# Substitutions at the interface of a nanobody designed against acylphosphatase

The target was an acylphosphatase from Halomonadaceae, a small enzyme of a family that hydrolyses acyl phosphates. The site comprised a helical surface and a neighbouring strand.

Target sequence: MRYMQARVIGHVQGVGFRQATAQRARELDVVGYARNCDDGSVEVGMAGSDDNVTTLIDWLETGSPSSRVDQVTSEEIAPQQWSDFQTG

Starting nanobody (VHH) sequence: QWQLVESGGGLVQAGGSLRLSCTASGFTISGRTMAWYRQTAGNEREWVAFIFRVGKTMYAKSVKGRFTISRDNAKNTVYLQMNSLKPEDTAVYYCATRVRDSSGRLEYHWGQGTPVTVSS

Co-folded model of the target and the binder:
Amino acid sequence: MRYMQARVIGHVQGVGFRQATAQRARELDVVGYARNCDDGSVEVGMAGSDDNVTTLIDWLETGSPSSRVDQVTSEEIAPQQWSDFQTG
Amino acid sequence: QWQLVESGGGLVQAGGSLRLSCTASGFTISGRTMAWYRQTAGNEREWVAFIFRVGKTMYAKSVKGRFTISRDNAKNTVYLQMNSLKPEDTAVYYCATRVRDSSGRLEYHWGQGTPVTVSS
């Protein structure tokens, strides 16, 4: 079980990015969250297998069709108690 | 110099199949996420399929079950097998990869594209 947090910078709010991330996370059996930050970025918390979390991080570089992703940073975080993937 | 060169496009009747190839030079595709995109006239490029570093694949809803992305690391080549083609699959198909610079900023590298026309 791998626990990661990413920050996604670009035109990523109001463009379906969190919903697209949630859909891909569920397909990958990754739990966590995606939320809008006050600076216009999106923060993504992820827990799942090493391969699935790595895949989701790589997918965040793509974003949703209406988004433009300029930068993704990520870091390992302490274990979390998430049961699903939520937006908000 | 990084290059991606697509081939295998052409004219095909609806219901038919094509196999696109994308050969990389100047870098290796091993350990990289590779993608196919397509573009119709007057529209933005849209993603079609990804093959990620760990070997997992993802497909756009419109092509899932009909298209298969794969790679051959020894030939430094990514493939898109397109089956059950429909006229709405008509587009220029591009191979792509993403590069992250030292600051974490993303840059896309694209091939020249290979046109696919599906006639009804």
């Amino acid at each position: 079980m791998r626990y990661m947090q990413a920050r996604v910078i670009g035109h990523v709010q109001g463009v379906g990015f969190r919903q697209a991330t949630a859909q891909r996370a569920r397909e990958l059996d990754v739990v966590g969250y995606a939320r809008n930050c006050d600076d216009g970025s999106v923060e993504v918390g992820m827990a799942g297998s090493d391969d699935n979390v790595t895949t989701l991080i790589d997918w965040l570089e793509t974003g949703s069709p209406s988004s433009r992703v300029d930068q993704v940073t990520s870091e390992e975080i302490a274990p979390q108690q998430w049961s699903d993937f939520q937006t908000g | 110099q990084w290059q991606l060169v697509e081939s295998g496009g052409g004219l095909v009747q609806a219901g038919g199949s094509l196999r696109l190839s994308c050969t990389a030079s100047g870098f290796t595709i091993s350990g990289r996420t590779m993608a196919w995109y397509r573009q119709t006239a007057g529209n933005e490029r849209e993603w079609v399929a990804f093959i990620f570093r760990v070997g997992k694949t993802m497909y756009a809803k419109s092509v899932k079950g009909r298209f298969t992305i794969s790679r051959d690391n020894a030939k430094n080549t990514v493939y898109l097998q397109m089956n059950s083609l429909k006229p709405e699959d008509t587009a220029v198909y591009y191979c792509a990869t993403r590069v992250r610079d030292s600051s974490g900023r993303l840059e896309y590298h694209w091939g020249q594209g290979t046109p696919v026309t599906v006639s009804s």

Numbering is sequential along each chain and follows no antibody scheme. All structures and effects described here were predicted by modelling, and none was tested experimentally.

In the starting design, the binder's CDR2 lay against the target helices, with binder F50 on target T62, binder F52 and M58 on target W59, and binder R53 paired with target D58. In CDR3, R98 and R100 formed salt bridges with target E61, while binder S103 and L106 hydrogen-bonded to the target strand. Each mutant was made from, and compared with, the best design so far.

## V54->L, K56->T, R98->K and Y108->F

Predicted affinity was about the same, and the starting design was kept. In CDR2, L54 added contact with target T54, while binder T56 traded a hydrogen bond to target N52 for packing against target T55. In CDR3, K98 replaced the salt bridge with hydrogen bonds to the backbone of target E61 and V69, and binder F108, lacking a hydroxyl, lost its hydrogen bond. Gains and losses may have cancelled.

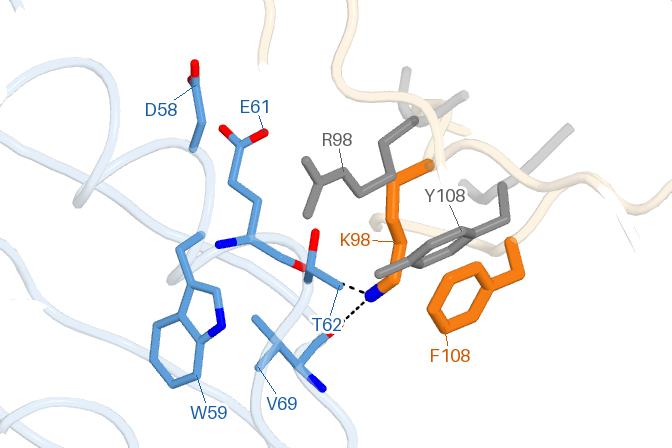
Binder R98->K and Y108->F near target D58, E61, T62 and V69, with old side chains gray, new ones orange and target residues blue. Dashes in these pictures mark polar contacts in a single prediction; a bond that most other predictions lack is treated as absent in the text.

## F50->L, R53->Y and L106->H

This mutant was expected to be a far weaker binder and could not be placed reliably on the target. Tyrosine removed the CDR2 charge that had paired with target D58, and histidine put a polar ring where the CDR3 leucine had rested against target E61, V69 and D70. Either could have contributed.

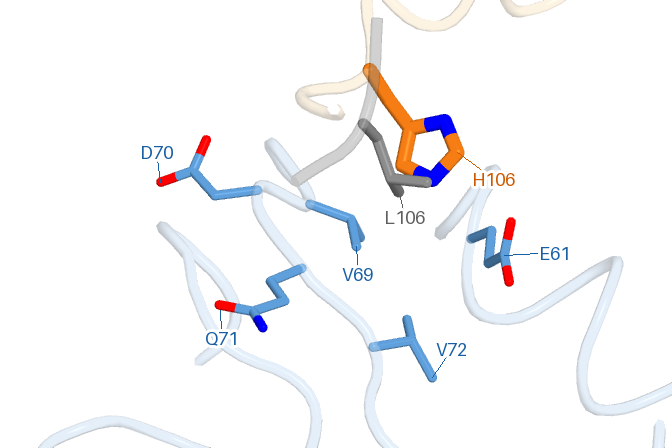
Binder L106->H beside target E61, V69 and D70.

## R98->I, R100->L, G104->K and Y108->F

These CDR3 substitutions made predicted binding much weaker, and no dependable complex emerged. Both arginines that had paired with target E61 became hydrophobic, and the hydroxyl that had bonded to its backbone disappeared. The glutamate was probably left short of polar partners.

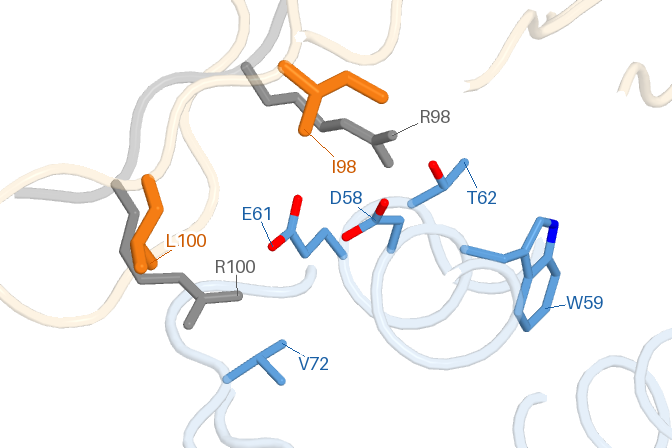
Binder R98->I and R100->L, overlaid on the earlier design's pose, near target D58, E61 and T62.

## V54->S, R100->K and L106->P

Predicted affinity was far lower, with the binder's position uncertain. Lysine conserved the charge facing target E61, whereas proline lacks the amide hydrogen and restricts the main chain. It may therefore have disrupted the backbone pairing between binder position 106 and target D70.

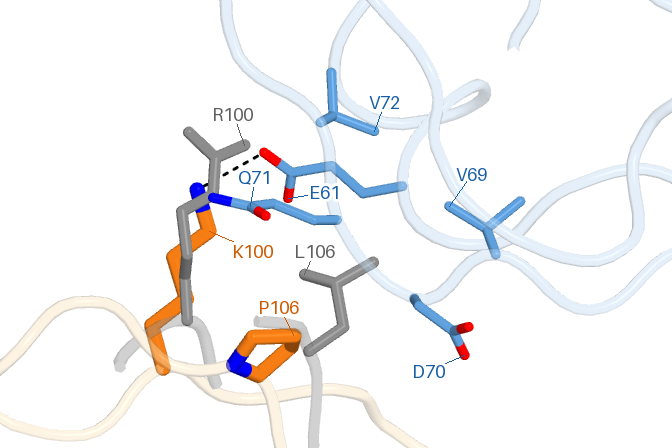
Binder L106->P and R100->K with target E61, V69 and D70.

## F52->Y, R53->E and L106->H

Much weaker binding was predicted, and the new contacts could not be assigned. Binder E53 put a negative charge where arginine had paired with target D58, plausibly turning attraction into repulsion. The other substitutions added polarity at positions that had packed against target W59 and V69.

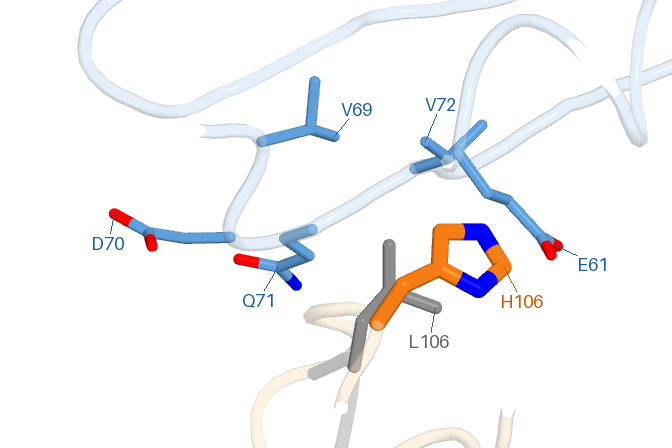
Binder L106->H, superimposed on the earlier design's pose, with target E61, V69 and D70.

## F52->W, V54->L, M58->V and L106->P

The mutant had far lower predicted affinity and no well-defined binding mode. Binder F52 and M58 had shared the surface of target W59, so enlarging one and shortening the other may have spoiled the fit. Proline again threatened the CDR3 backbone bond to target D70.

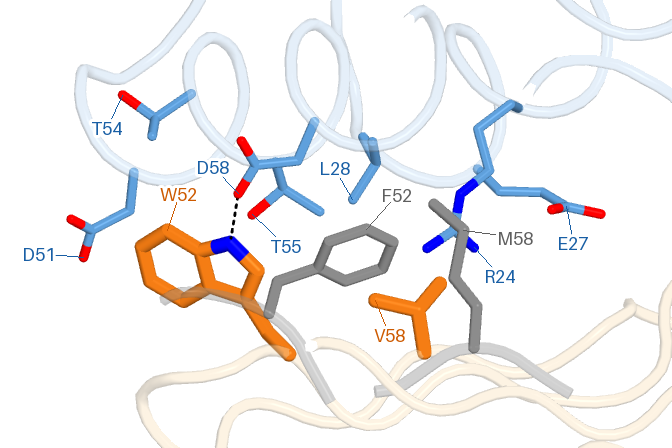
Binder F52->W and M58->V near target R24, L28, T55 and D58.

## V54->I, K56->L, T57->I and M58->L

Predicted binding was weaker with this more aliphatic CDR2. Binder L56 could not supply the side-chain hydrogen bond that lysine had offered target N52, and binder M58 had previously covered target R24, L28 and W59. The modelled complex was too uncertain to show which change mattered.

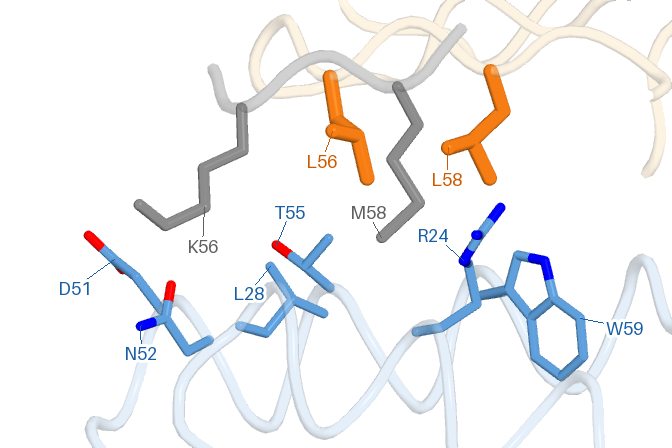
Binder M58->L and K56->L near target R24, L28, N52 and W59.

## R98->K, G104->D and Y108->E

Predicted affinity was essentially unchanged, so the starting design remained the best design so far. Binder K98 bonded to the backbone of target E61 without a salt bridge, binder D104 only grazed the strand, and binder E108 made no lasting contact. Framework W47 left target R24, but added CDR2 packing against target T54 and D58 may have compensated.

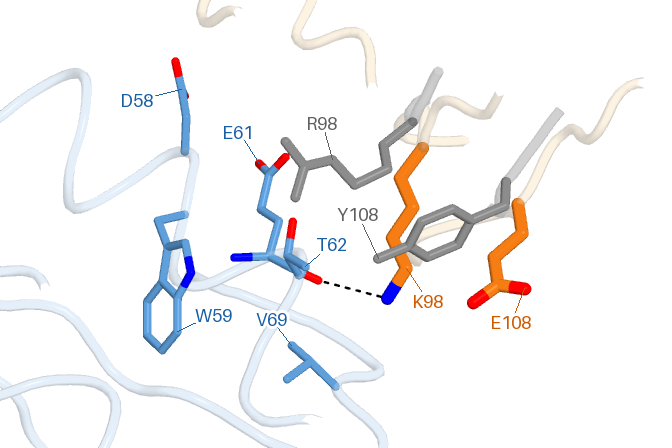
Binder R98->K and Y108->E with target D58, E61, T62 and V69.

## T57->I, M58->L and R100->K

Predicted affinity was higher, and all three substitutions were carried forward. Binder K100 kept the salt bridge to target E61 and also packed against it. In CDR2, I57 made no persistent contact and L58 only brushed target R24 and W59, while framework W47 lost its contact with target R24.

A closer fit of lysine against the glutamate may have helped, but the contacts did not fully explain the gain. Each substitution had already appeared in a mutant with weaker predicted binding, showing how little a combined result says about any one member.

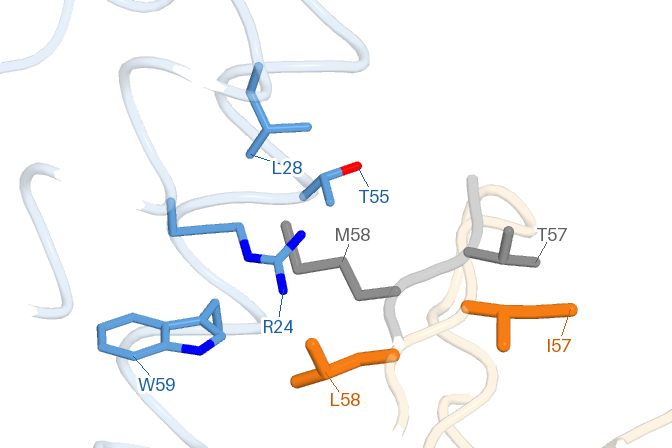
Binder M58->L and T57->I near target R24, L28, T55 and W59.

## R53->L, L58->F, S103->I and Y108->F

Against the new best design so far, predicted binding was far weaker, and no trustworthy arrangement was found. Leucine at binder position 53 could not maintain the salt bridge to target D58, a plausible cause. Binder S103 had bonded to target Q71 through its backbone, which isoleucine could in principle preserve.

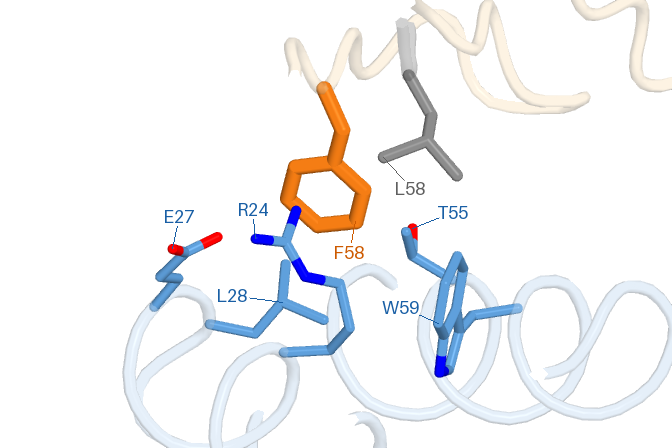
Binder L58->F facing target R24, L28 and W59.

## I29->V, I57->T and Y108->F

A large fall in predicted affinity followed. Neither CDR1 position 29 nor CDR2 position 57 engaged the target before or after, and binder F108 lost only a marginal contact with target E61. However, the unchanged binder R98 gave up its salt bridge and packing with target E61 and bonded to the backbone of target E61 and V69 instead. The cost may thus have been indirect.

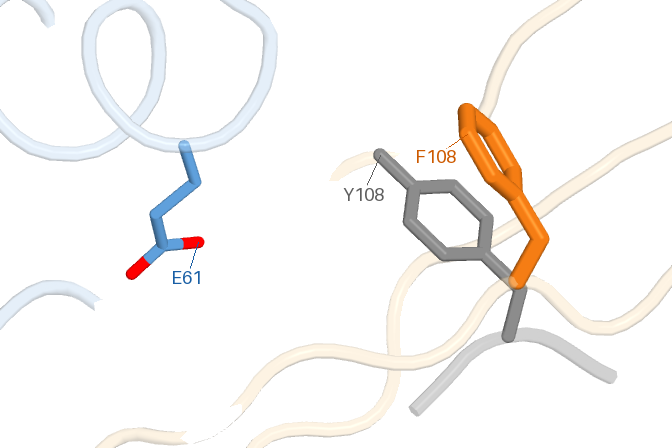
Binder Y108->F beside target E61.

## R53->L, R98->Y and L106->Y

This combination was expected to bind much more weakly, and its orientation was unresolved. It removed arginines that had paired with target D58 and E61 and set a bulky ring where leucine had fitted against target V69 and D70. Both charge pairing and shape may have suffered.

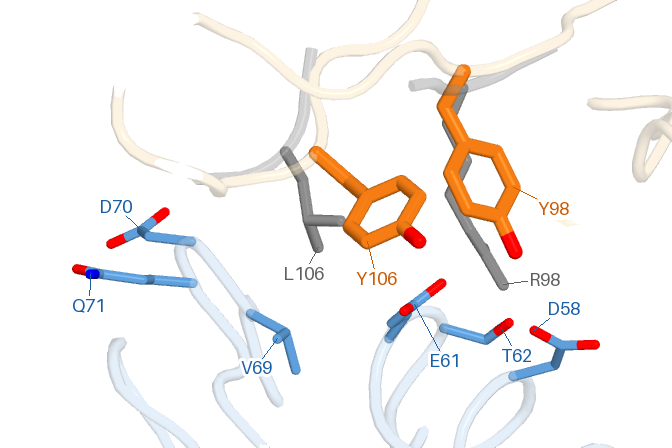
Binder L106->Y and R98->Y, laid over the earlier design's pose, with target D58, E61, V69 and D70.

## L58->F, G104->Q, R105->Y and Y108->R

Computed affinity was far lower. Binder F58 gained packing against target R24, L28 and W59, and binder R108 bonded to the backbone of target E61. Along the strand, however, binder Q104 lost the main-chain hydrogen bond that glycine had made with target V72, and binder position 105 shifted from target Q71 to D70. Glycine allows backbone shapes that other residues disfavour, and the lost pairing may have outweighed the added packing.

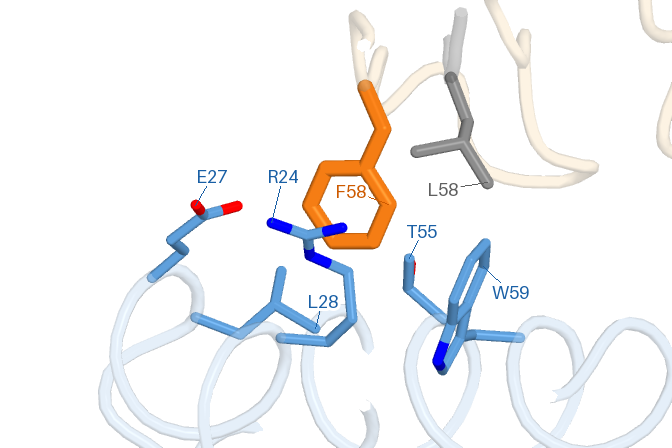
Binder L58->F with target R24, E27, L28 and W59.

## R53->K, V54->N and R98->K

Predicted binding was much weaker. Binder K53 kept the salt bridge to target D58 but lost its packing, and binder N54 bonded to target T55. Binder K98 merely lay against target E61, without arginine's salt bridge or hydrogen bonds to target D58 and T62. Conserving charge apparently did not suffice here, although R98->K had been tolerated in other combinations.

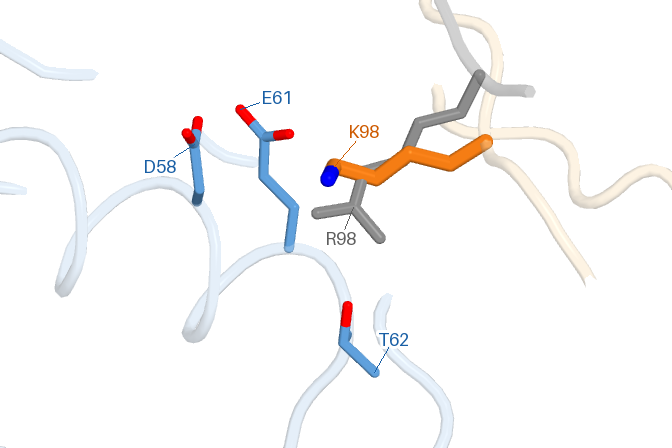
Binder R98->K with target D58, E61 and T62.

## F52->S, V54->R, G104->N and L106->H

The mutant was expected to be a much weaker binder, and its placement was unreliable. Serine removed the CDR2 ring that had covered target T55 and D58. In CDR3, the residues whose backbones paired with target V72 and D70 were both replaced, so helix and strand contacts may have been disturbed together.

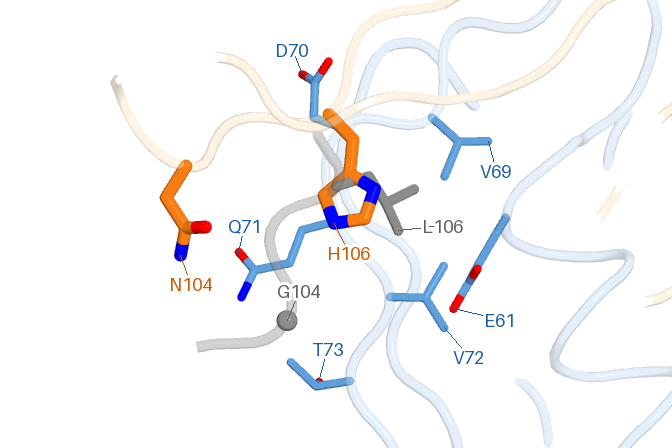
Binder L106->H and G104->N along target V69, D70, Q71 and V72.

## V54->S, K56->R, I57->T and S102->P

Predicted affinity was sharply lower, with no clear binding geometry. Binder V54 and K56 had rested on target T54 and T55, respectively, while binder I57 and S102 had no stable contacts. Proline might have distorted CDR3 just ahead of its strand-binding segment, but the contacts identified no cause.

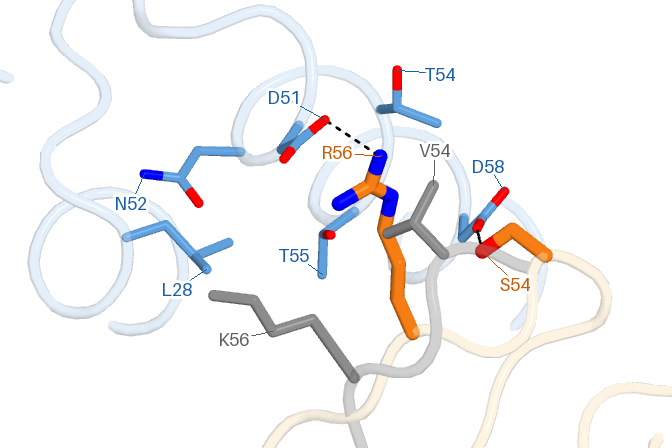
Binder K56->R and V54->S near target N52, T54 and T55.

## R98->Y, S103->L and R105->N

These CDR3 substitutions gave weaker predicted binding. Binder Y98 hydrogen-bonded to target E61 and packed against target E61 and T62, but formed no salt bridge. Binder L103 retained the backbone bond to target Q71, whereas binder N105 hardly reached that residue. New contacts elsewhere, including a bond from framework E44 to target S66, apparently did not offset the losses.

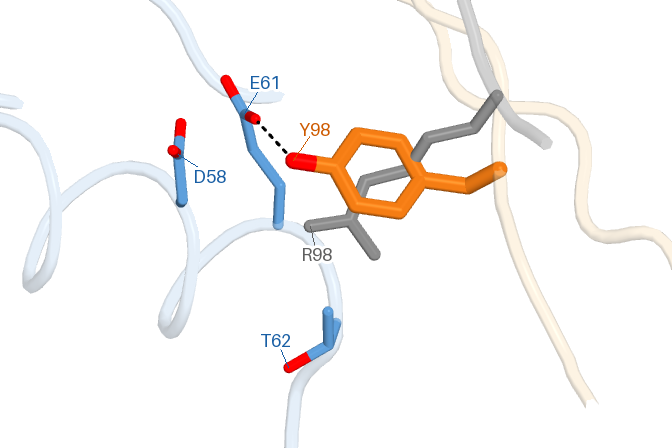
Binder R98->Y with target D58, E61 and T62.

## F50->L, F52->L, K56->D and R98->H

Predicted binding was stronger, and this mutant became the best design so far. In CDR2, L50 stayed on target T62, and L52 lay against target W59 where phenylalanine had met target T55 and D58. Binder D56 exchanged packing on target T55 for a salt bridge with target R24. In CDR3, H98 lost arginine's salt bridge but hydrogen-bonded to and packed against target E61.

The framework also gained contacts, with binder E46 meeting target P65 and binder W47 bonding to the backbone of target G63 and S64. Smaller side chains may have allowed a closer approach to this loop, and the new charge pair may have helped, but no substitution was tested alone.

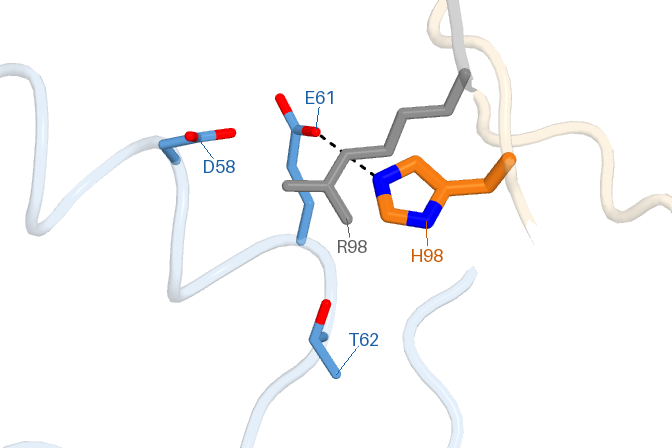
Binder R98->H with target D58, E61 and T62.

## L50->Y, K100->S, G104->S and Y108->N

Far lower affinity was predicted, and the complex could not be modelled with confidence. Serine removed the charge of binder K100 opposite target E61, and asparagine was probably too short to reproduce the bonds from binder Y108 to the backbone of target E61 and V69. Crowding at target T62 by tyrosine and loss of the CDR3 glycine may also have contributed.

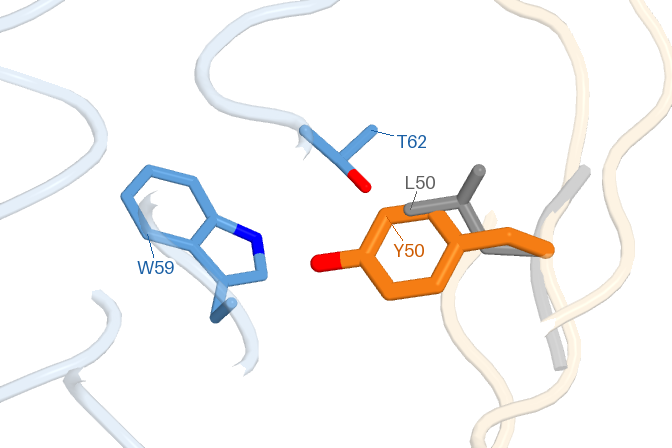
Binder L50->Y, overlaid on the earlier design's pose, near target W59 and T62.

## The design carrying F50->L, F52->L, K56->D, T57->I, M58->L, R98->H and R100->K

The best design overall combined these seven substitutions. Its predicted affinity was far higher than that of the starting design, and its interface was modelled with confidence.

Final sequence: QWQLVESGGGLVQAGGSLRLSCTASGFTISGRTMAWYRQTAGNEREWVALILRVGDILYAKSVKGRFTISRDNAKNTVYLQMNSLKPEDTAVYYCATHVKDSSGRLEYHWGQGTPVTVSS

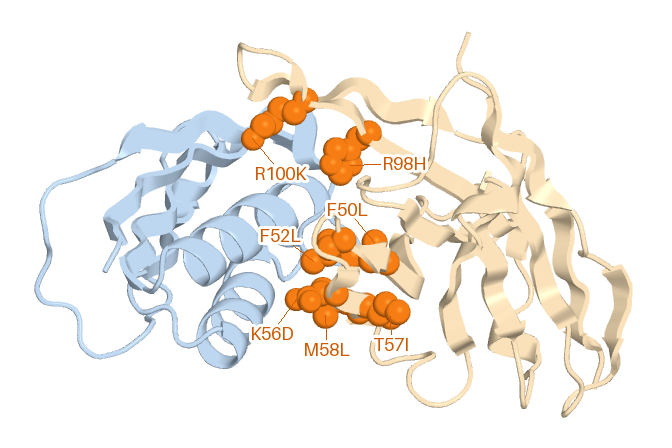
The whole final complex, with the target pale blue, the binder pale orange and side chains that differ from the start as orange spheres.

## What the predictions favoured

The predictions favoured cationic and hydrogen-bonding partners for target D58 and E61. In the final design, binder R53 formed salt bridges with both, while binder K100 and H98 engaged the glutamate and binder Y108 bonded to its backbone. Binder position 98 did not require a salt bridge, although the mutants with isoleucine or tyrosine there had lower predicted affinity. Nearby, the favoured combination placed leucines at binder positions 50, 52 and 58 around target W59 and T62, aspartate at binder position 56 opposite target R24, and framework W47 against the target loop.

Along the target strand, the predictions favoured backbone hydrogen bonds from binder S103, G104 and L106, with glycine at 104 and a leucine side chain at 106 packed against target V69. Every mutant that replaced binder R53 or L106 had much weaker predicted binding, although each also carried other substitutions. With that caveat, the predictions argued against replacing binder R53, removing the positive charge at binder position 100, putting proline, histidine or tyrosine at binder position 106, or accepting extra helix packing at the expense of strand pairing.